Client: What chemical problem does this site on bacterial 7-carboxy-7-deazaguanine synthase pose?

Consultant: Its helices and strand mix aromatic and aliphatic side chains with charged ones. A binder has to cover the greasy surface without stranding polar groups away from water. The structures and changes in binding discussed here all come from computation, not from experiment.

Client: The target sequence is: MTEIKFILSSRPDYDWAKDVIEKYGLTGKIEVLMSAAFEALAPRDLAEWILADRLNVRVQLQLHKYIWSPDTRGV

The starting antibody Fv is: VH: EVQLVESGGGLVQPGGSLRLSCAASGFTFSDYAMNWVRQAPGKGLEWVGFIHLVDELETTEYSTSVKGRFTISRDNSKNTLYLQMNSLRAEDTAVYYCARSLRIHVLGFWGQGTLVTVSS VL: DIQMTQSPSSLSASVGDRVTITCRASSSIYAVHWYQQKPGKAPKLLIYDTSRLHSGVPSRFSGSGSGTDYTLTISSLQPEDFATYYCQQYSSGQITFGQGTKLEIK

The two are predicted to dock like this:
């Protein structure tokens, strides 16, 4: 495993993910990605939490959900 | 239909060990975080611990009351959750429930429980 | 660990009554979840993330709150609502439940 991705819907999910990262020492071993779950958490809020906590992770968007509506058929 | 069936409860002496099983059916077991929760007779609910698979990482969390004595594991090929209980104490006497998360740390579906009695 | 204190510990009420049960956390938390348990049965999830009804839960149940103070409200009690109710939170690697509120028929 070369990377691990957390898809987070809330502040408690984020706090849990931080505890997992610390418990397993993940940022020293593999690439850690965090993504805000579409319509549950604003990516800006997640990014601000990561910056405030100085957490060594990468932020990733679920681009297909922002490009195509998740509730409509898309091309 | 979603089912969770706990087994392996019984009478055990203080300092002993016991392994509980929870057989799951009616859903894709590997997709869900799983919990153990216990309830001492006539008392409230107490969380025991949690196991979840994030990508290939199997993560666990334990209540401070059981950390170091209890181990949660799962066998996804058998759709079974386990609780290994070591160094049992009288205060571990309870009905033990397994529970499937609705989402992380939210206990959406519960089994009917199995009774563990720790008594000399 | 965060302590969750429910009030009242028990109450008696009649069918049709409006009931409010409170849950207080020892320090600020992000959300509370509510469970119903009938005698001899496993708990059932009612409300998650403070105010969201779980699938199949009647709309007479509602939840609210923030910070340290959270409430479960039943707008018009039905015979099947007499049970014990628990609040639950997660923080700092720990799930904790309130001690329970027993709701009995008057």
């Amino acid at each position: 495993m070369t990377e691990i991705k957390f898809i987070l819907s809330s502040r408690p999910d984020y706090d849990w993910a931080k505890d997992v990262i610390e418990k397993y020492g993940l940022t020293g071993k593999i690439e850690v990605l965090m993504s805000a779950a579409f319509e549950a958490l604003a990516p800006r809020d997640l990014a601000e939490w990561i910056l405030a906590d100085r957490l060594n992770v990468r932020v990733q968007l679920q681009l297909h959900k922002y490009i195509w509506s998740p509730d409509t058929r898309g091309v | 239909e979603v089912q969770l069936v706990e087994s392996g409860g019984g009478l055990v002496q203080p300092g002993g060990s016991l392994r509980l099983s929870c057989a799951a059916s009616g859903f894709t077991f590997s997709d869900y975080a799983m919990n153990w929760v216990r309830q001492a007779p006539g008392k409230g609910l107490e969380w025991v611990g949690f196991i979840h698979l994030v990508d290939e990482l199997e993560t666990t969390e334990y209540s401070t009351s059981v950390k170091g004595r209890f181990t949660i594991s799962r066998d996804n090929s058998k759709n079974t959750l386990y609780l290994q209980m070591n160094s049992l104490r009288a205060e571990d006497t309870a009905v033990y429930y397994c529970a499937r998360s609705l989402r992380i740390h939210v206990l959406g579906f519960w089994g009917q429980g199995t009774l563990v009695t720790v008594s000399s | 660990d965060i302590q969750m204190t429910q009030s009242p510990s028990s109450l008696s009420a009649s069918v049709g009554d409006r009931v409010t049960i409170t849950c207080r956390a020892s320090s600020s938390i992000y959300a509370v979840h509510w469970y119903q348990q009938k005698p001899g049965k496993a708990p059932k999830l009612l409300i998650y993330d403070t105010s969201r009804l779980h699938s199949g839960v009647p709309s007479r149940f509602s939840g609210s709150g923030s910070g340290t103070d959270y409430t479960l409200t039943i707008s018009s009690l039905q015979p099947e609502d007499f049970a014990t109710y628990y609040c639950q939170q997660y923080s700092s690697g720990q799930i904790t439940f309130g001690q329970g509120t027993k709701l009995e028929i008057k």

How do they meet?

Consultant: H: and L: mark the binder's heavy and light chains, numbered sequentially rather than by an antibody scheme; unprefixed residues are the target's. H:Phe50, H:His52, H:Val54, H:Ile104, H:His105 and L:Tyr90 gather around Trp16. CDR-H2 also covers Ile4, Phe6, Val20, Tyr24 and Leu26, while L:Tyr30 rests against Arg11 and Pro12. Each variant is compared with the parent sequence, the best design up to that point.

Client: What happens with H:Asp55 to Leu and H:Leu57 to Phe, in CDR-H2?

Consultant: The pair is expected to hurt badly. In the parent sequence, H:Asp55 touches Ile4 and hydrogen-bonds to the Lys5 backbone, while H:Leu57 lies against Ile4, Tyr24 and Leu26. The variant has no reliable pose. Leucine's side chain cannot hydrogen-bond and phenylalanine may be too bulky, but their effects cannot be separated.

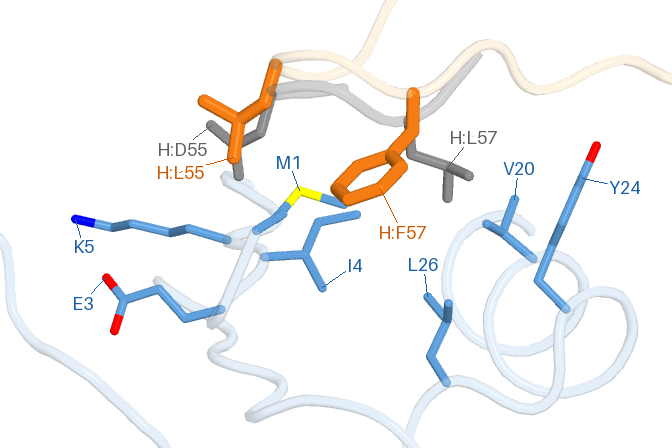
H:Asp55 to Leu and H:Leu57 to Phe, laid onto the earlier pose near Ile4, Lys5, Tyr24 and Leu26, with old side chains gray, new ones orange and target residues blue. Here and below, any dashes link polar atoms that lie close in one sampled model; a bond that most other predictions lack is treated as absent in the text.

Client: And H:Glu58 to Asp, in the same loop?

Consultant: That is expected to hurt. The glutamate only grazes Tyr24, yet shortening it leaves the pose uncertain. The contacts do not explain why.

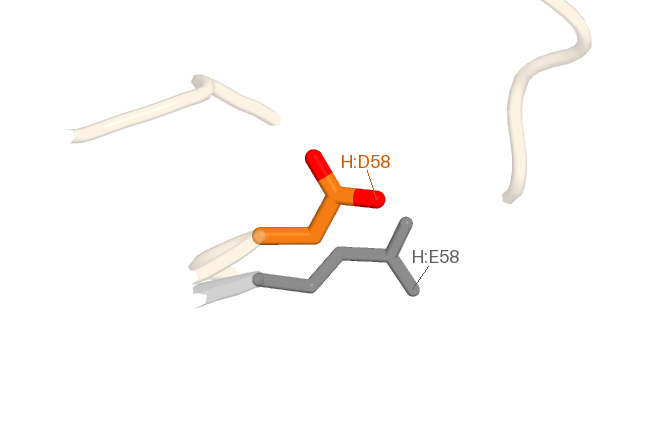
H:Glu58 to Asp, with no target residue near enough to be drawn.

Client: What about H:His52 to Tyr in CDR-H2 with H:His105 to Phe in CDR-H3?

Consultant: Together they are expected to help, and this variant becomes the parent sequence. Both new rings keep the histidines' contact with Trp16, and H:Phe105 also reaches Pro12, although the backbone of L:Gly93 loses its hydrogen bond to Asp19. Larger, less polar rings plausibly suit the tryptophan and proline, but neither substitution can take the credit alone.

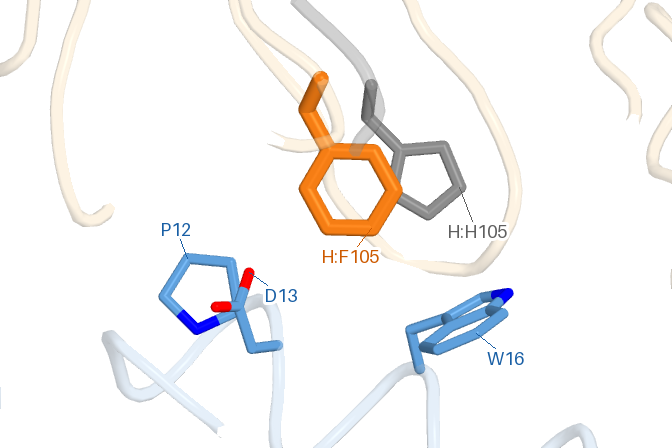
H:His105 to Phe beside Pro12, Asp13 and Trp16.

Client: How does H:Tyr52 to Asn fare with H:Arg103 to Lys?

Consultant: This variant is expected to hurt severely. H:Tyr52 lies against Trp16, whereas H:Arg103, in CDR-H3, just brushes Ser9 and Ala40. No dependable pose emerges afterward. Losing the ring beside Trp16 is a reasonable suspect, though the lysine may contribute.

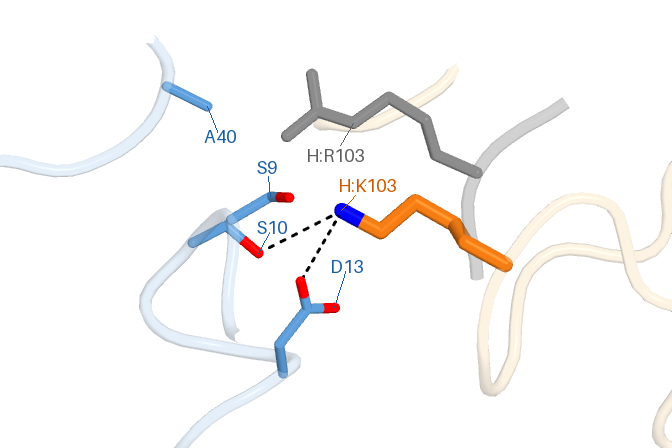
H:Arg103 to Lys near Ser9, Ser10, Asp13 and Ala40.

Client: Suppose we take H:Arg103 to Gly and L:Ile95 to Gly?

Consultant: They are expected to hurt a great deal. H:Gly103 makes a backbone hydrogen bond to Ser9, and L:95, in CDR-L3, has no stable target contact in either form. The binder shifts: H:Asp31 meets Ile7, and H:Tyr52 gains Phe6 and the Lys5 backbone. Meanwhile H:Val54 leaves Trp16, H:Leu57 leaves Leu26, and H:Asp55 loses its hydrogen bond. The glycines may loosen the loops that position these residues.

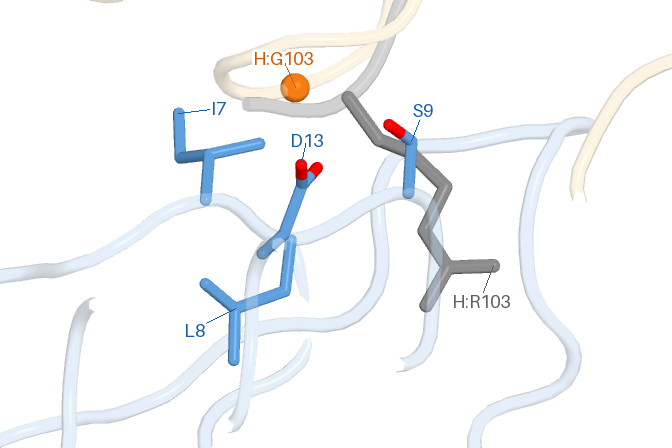
H:Arg103 to Gly near Ile7, Leu8, Ser9 and Asp13, with the old binder laid onto the new pose.

Client: What does H:Leu57 to Val do alone?

Consultant: It is expected to hurt sharply. Valine retains Ile4 and Tyr24 and picks up Met1, but no longer touches Leu26. Leucine's longer reach probably fills this hydrophobic patch in a way that valine cannot.

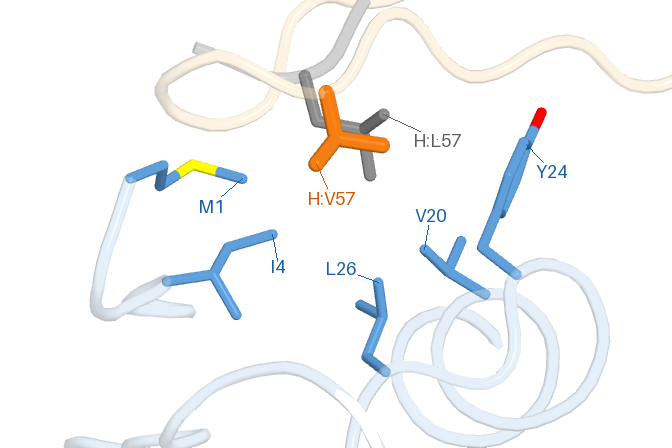
H:Leu57 to Val among Met1, Ile4, Tyr24 and Leu26.

Client: And H:Phe105 to Tyr with L:Tyr30 to Phe, in CDR-L1?

Consultant: Moving a hydroxyl this way is expected to hurt greatly. L:Phe30 still covers Arg11 and Pro12. H:Tyr105 keeps Pro12 and hydrogen-bonds to Ser10 and Asp13, but comes off Trp16, as does H:Phe50. H:Glu61 gains a salt bridge to Lys23, and L:Tyr90 and L:Gly93 hydrogen-bond to Asp19. These polar gains apparently cannot replace the packing on Trp16, perhaps because exposed polar groups are already well served by water. Neither substitution is isolated here.

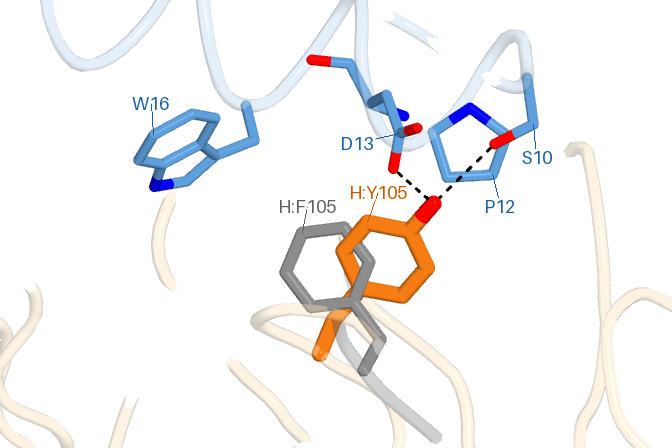
H:Phe105 to Tyr with Ser10, Pro12, Asp13 and Trp16.

Client: How about H:Asp55 to Ser?

Consultant: Serine is expected to hurt. It preserves both the Ile4 contact and the hydrogen bond to the Lys5 backbone, while the backbone of framework residue H:Thr60 loses its bond to Tyr24. The smaller side chain may seat the loop less well, but the local contacts show no clear cause.

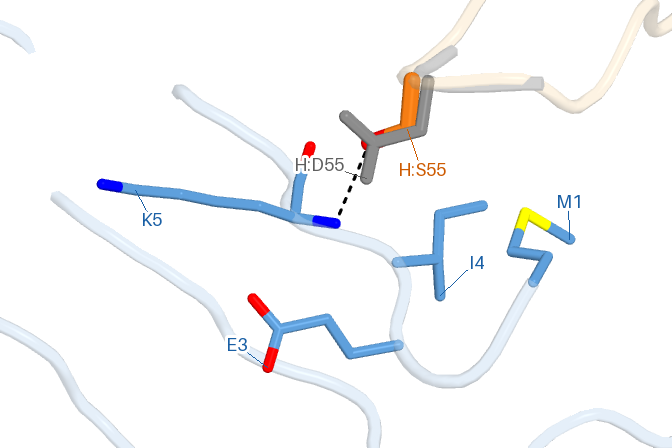
H:Asp55 to Ser beside Met1, Glu3, Ile4 and Lys5.

Client: What comes of L:Gly93 to Tyr, in CDR-L3?

Consultant: It is expected to hurt. Glycine hardly touches Asp19, while tyrosine lies against it and hydrogen-bonds to its backbone. L:Tyr90 also bonds to Asp19, and H:Glu61 pairs with Lys23. Added contacts do not account for a loss; possibly the loop needs glycine's flexibility, or covering the carboxylate is costly.

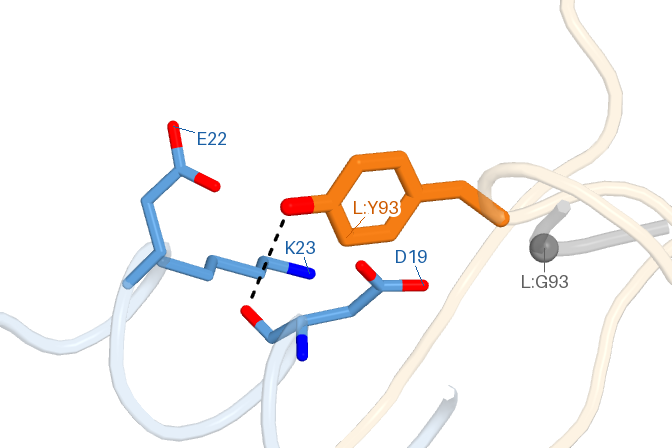
L:Gly93 to Tyr near Asp19, Glu22 and Lys23.

Client: What if H:Tyr52 to Asn comes with L:Tyr30 to Asn?

Consultant: That combination is expected to hurt heavily. One ring is taken from Trp16 and the other from Arg11 and Pro12, and no convincing pose remains. Small amides probably cannot cover those surfaces. Both variants containing H:Asn52 fare very poorly, but each carries another substitution.

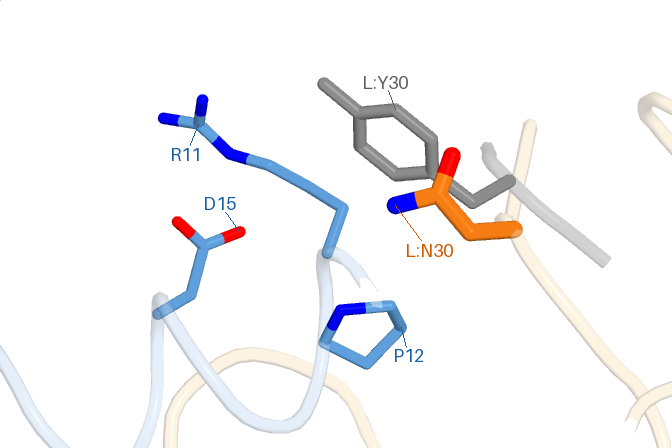
L:Tyr30 to Asn near Arg11, Pro12 and Asp15.

Client: And H:Val54 to Phe, in CDR-H2?

Consultant: Phenylalanine is expected to hurt badly. Valine nestles among Ile4, Phe6 and Trp16, and with the ring in its place the binder cannot be positioned reliably. The space seems too tight for so large a group, however hydrophobic.

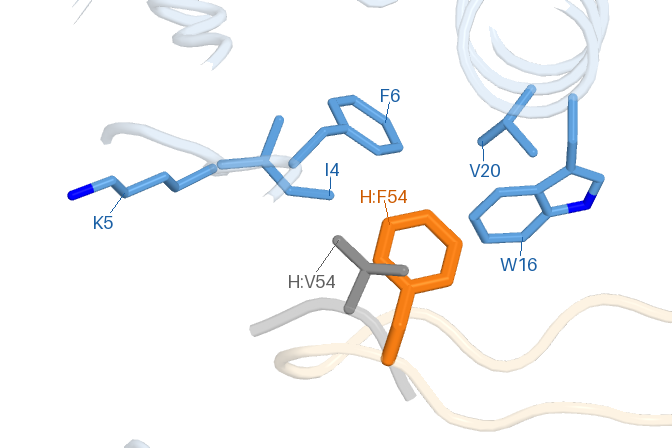
H:Val54 to Phe among Ile4, Phe6, Trp16 and Val20.

Client: How do H:Thr59 to Val in CDR-H2 and L:Tyr90 to His in CDR-L3 compare?

Consultant: Jointly they are expected to hurt. H:Val59 keeps threonine's contacts with Val20 and Tyr24 and adds Trp16, but L:His90 trades Trp16 for Pro12. H:Glu61 gains a hydrogen bond to Trp16, while H:Val54 loses that residue, H:Phe105 loses Pro12, and H:Thr60 loses its bond to Tyr24. The cluster around the tryptophan appears to rearrange unfavorably.

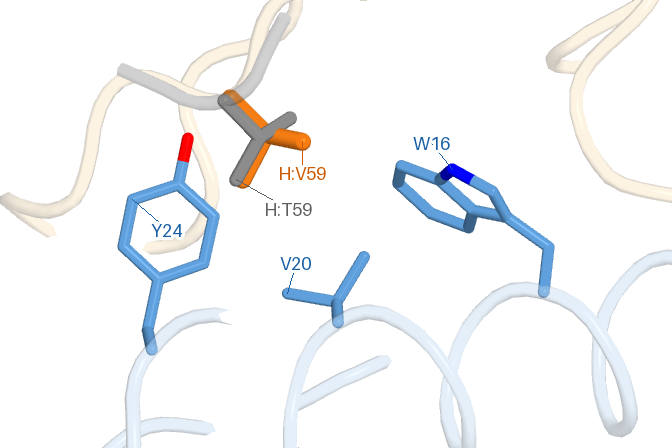
H:Thr59 to Val beside Trp16, Val20 and Tyr24.

Client: And L:Tyr90 to His with H:Phe50 to Leu, in CDR-H2?

Consultant: This is also expected to hurt. Histidine again moves to Pro12, and leucine only skims Trp16, where phenylalanine sits against it. The pose changes: H:Tyr52 gains Phe6 and the Ile7 backbone, and H:Glu61 bonds to Trp16, but H:Val54 leaves Phe6 and Trp16, and H:Asp55 leaves Ile4. The original rings may jointly hold the binder in register.

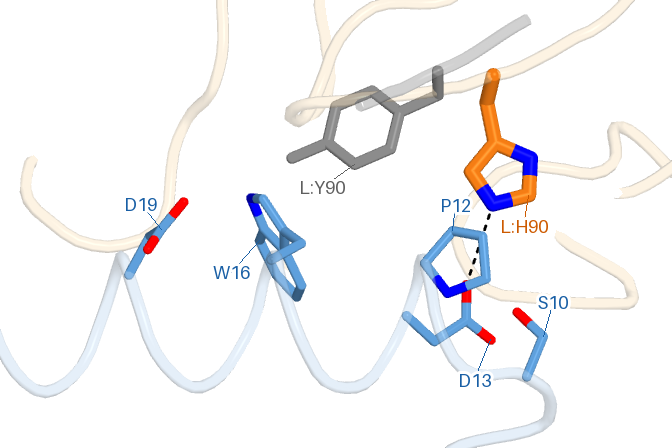
L:Tyr90 to His near Ser10, Pro12, Trp16 and Asp19.

Client: What about H:Thr59 to Lys with L:Tyr90 to Asp?

Consultant: These are expected to hurt severely. The variant has no trustworthy pose. Charges replace neutral residues that face Val20, Tyr24 and Trp16, and burying them would likely be costly. The new aspartate might also repel Asp19.

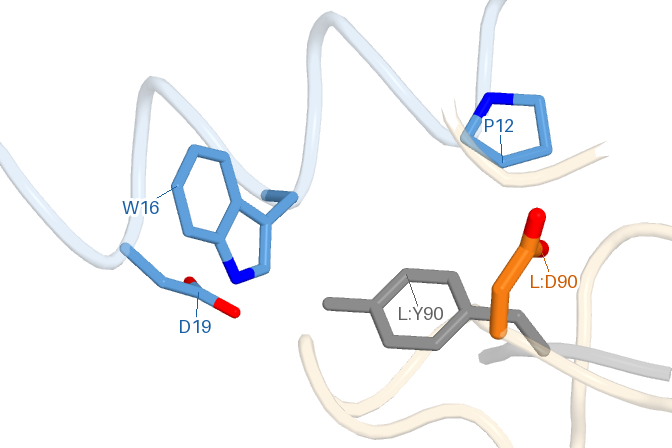
L:Tyr90 to Asp near Pro12, Trp16 and Asp19.

Client: How does H:Val54 to Ile with L:Tyr90 to Phe turn out?

Consultant: Conservative as it looks, the pair is expected to hurt. H:Ile54 retains Ile4, Phe6 and Trp16, and L:Phe90 stays on Trp16. H:Thr59 gains Trp16 and a hydrogen bond to Tyr24, but H:Thr60 loses its own bond there and H:Leu57 slips off Leu26. Extra bulk at H:54 could be nudging the loop, though the missing hydroxyl may matter too.

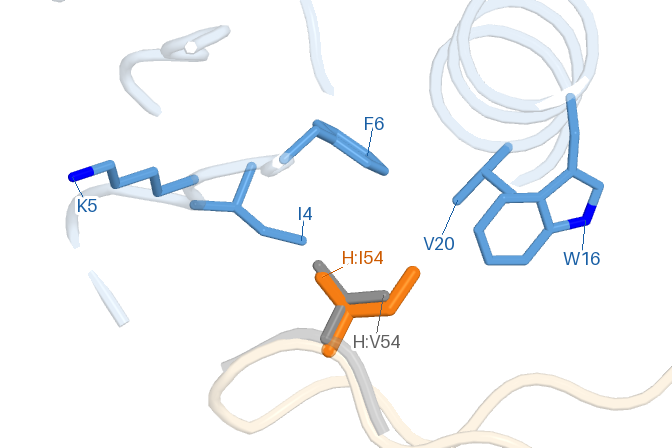
H:Val54 to Ile among Ile4, Phe6, Trp16 and Val20.

Client: And L:Ala31 to Ile, in CDR-L1?

Consultant: Isoleucine is expected to help, and it is carried into the parent sequence. Alanine makes no lasting contact with the target, whereas isoleucine reaches Pro12. It probably covers more of the proline's nonpolar ring, alongside L:Tyr30 and H:Phe105.

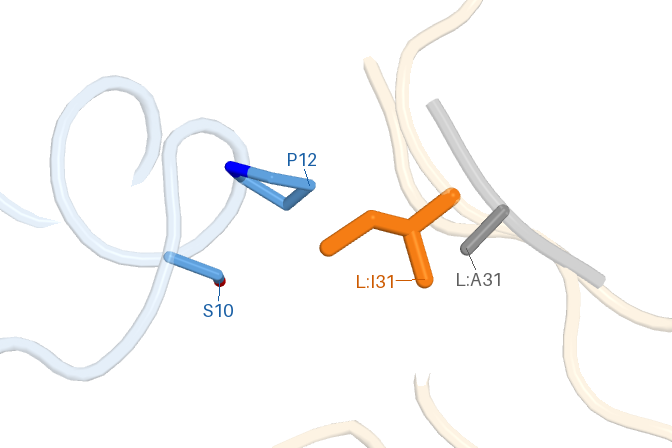
L:Ala31 to Ile near Ser10 and Pro12.

Client: What does H:Asp55 to Thr do?

Consultant: It is expected to make little difference, so the aspartate stays. Threonine keeps Ile4 and the hydrogen bond to the Lys5 backbone, and adds Met1. A negative charge therefore seems unnecessary. Threonine's methyl group may supply packing that serine lacks.

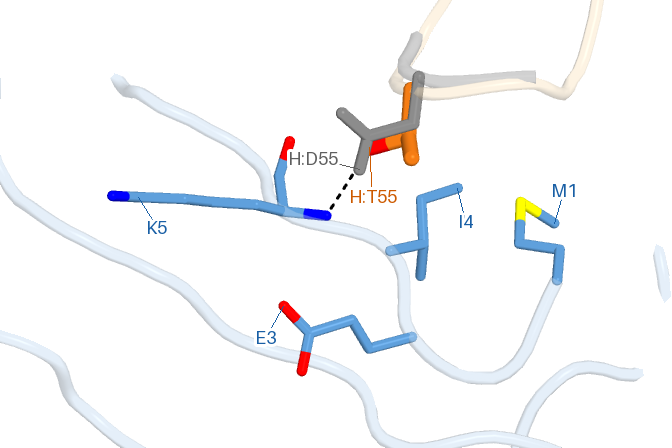
H:Asp55 to Thr beside Met1, Glu3, Ile4 and Lys5.

Client: Which design comes out best overall?

Consultant: The one carrying H:His52 to Tyr, H:His105 to Phe and L:Ala31 to Ile. It is predicted to bind far better than the starting design, with moderate confidence in the modelled interface.

Its sequence is: VH: EVQLVESGGGLVQPGGSLRLSCAASGFTFSDYAMNWVRQAPGKGLEWVGFIYLVDELETTEYSTSVKGRFTISRDNSKNTLYLQMNSLRAEDTAVYYCARSLRIFVLGFWGQGTLVTVSS VL: DIQMTQSPSSLSASVGDRVTITCRASSSIYIVHWYQQKPGKAPKLLIYDTSRLHSGVPSRFSGSGSGTDYTLTISSLQPEDFATYYCQQYSSGQITFGQGTKLEIK

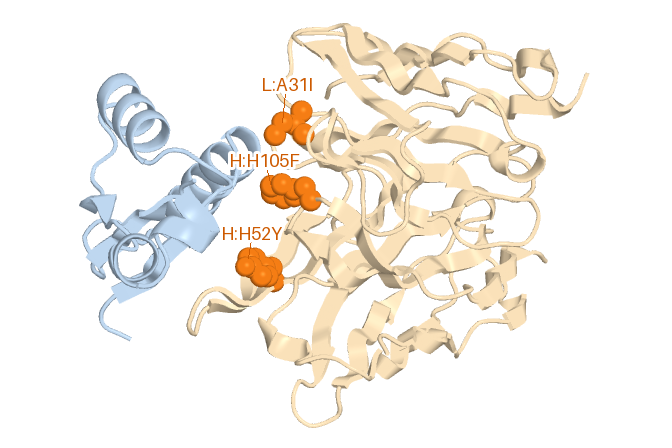
The whole final complex, with the target pale blue, the binder pale orange and side chains that differ from the start as orange spheres.

Client: So what does this target want from a binder?

Consultant: The predictions favor a largely aromatic enclosure for Trp16, built from H:Phe50, H:Tyr52, H:Phe105 and L:Tyr90 with H:Ile104, though the evidence for those rings comes from paired substitutions. They favor nonpolar cover for Pro12 from L:Ile31, next to L:Tyr30 and H:Phe105.

Along CDR-H2, size matters: compact valine at H:54, leucine at H:57 to reach Leu26, and aspartate or threonine at H:55 to bond with the Lys5 backbone. H:Thr59 covers Val20 and Tyr24, and the H:Thr60 backbone bonds to Lys23 and Tyr24. H:Glu58, L:Gly93 and H:Arg103, which hydrogen-bonds to Ser9 in the final model, are best left as they are.

The predictions argue against a ring at H:54, charges or small polar residues facing the hydrophobic patch, paired glycine substitutions in the CDR3 loops, and new hydrogen bonds gained at the expense of packing on Trp16.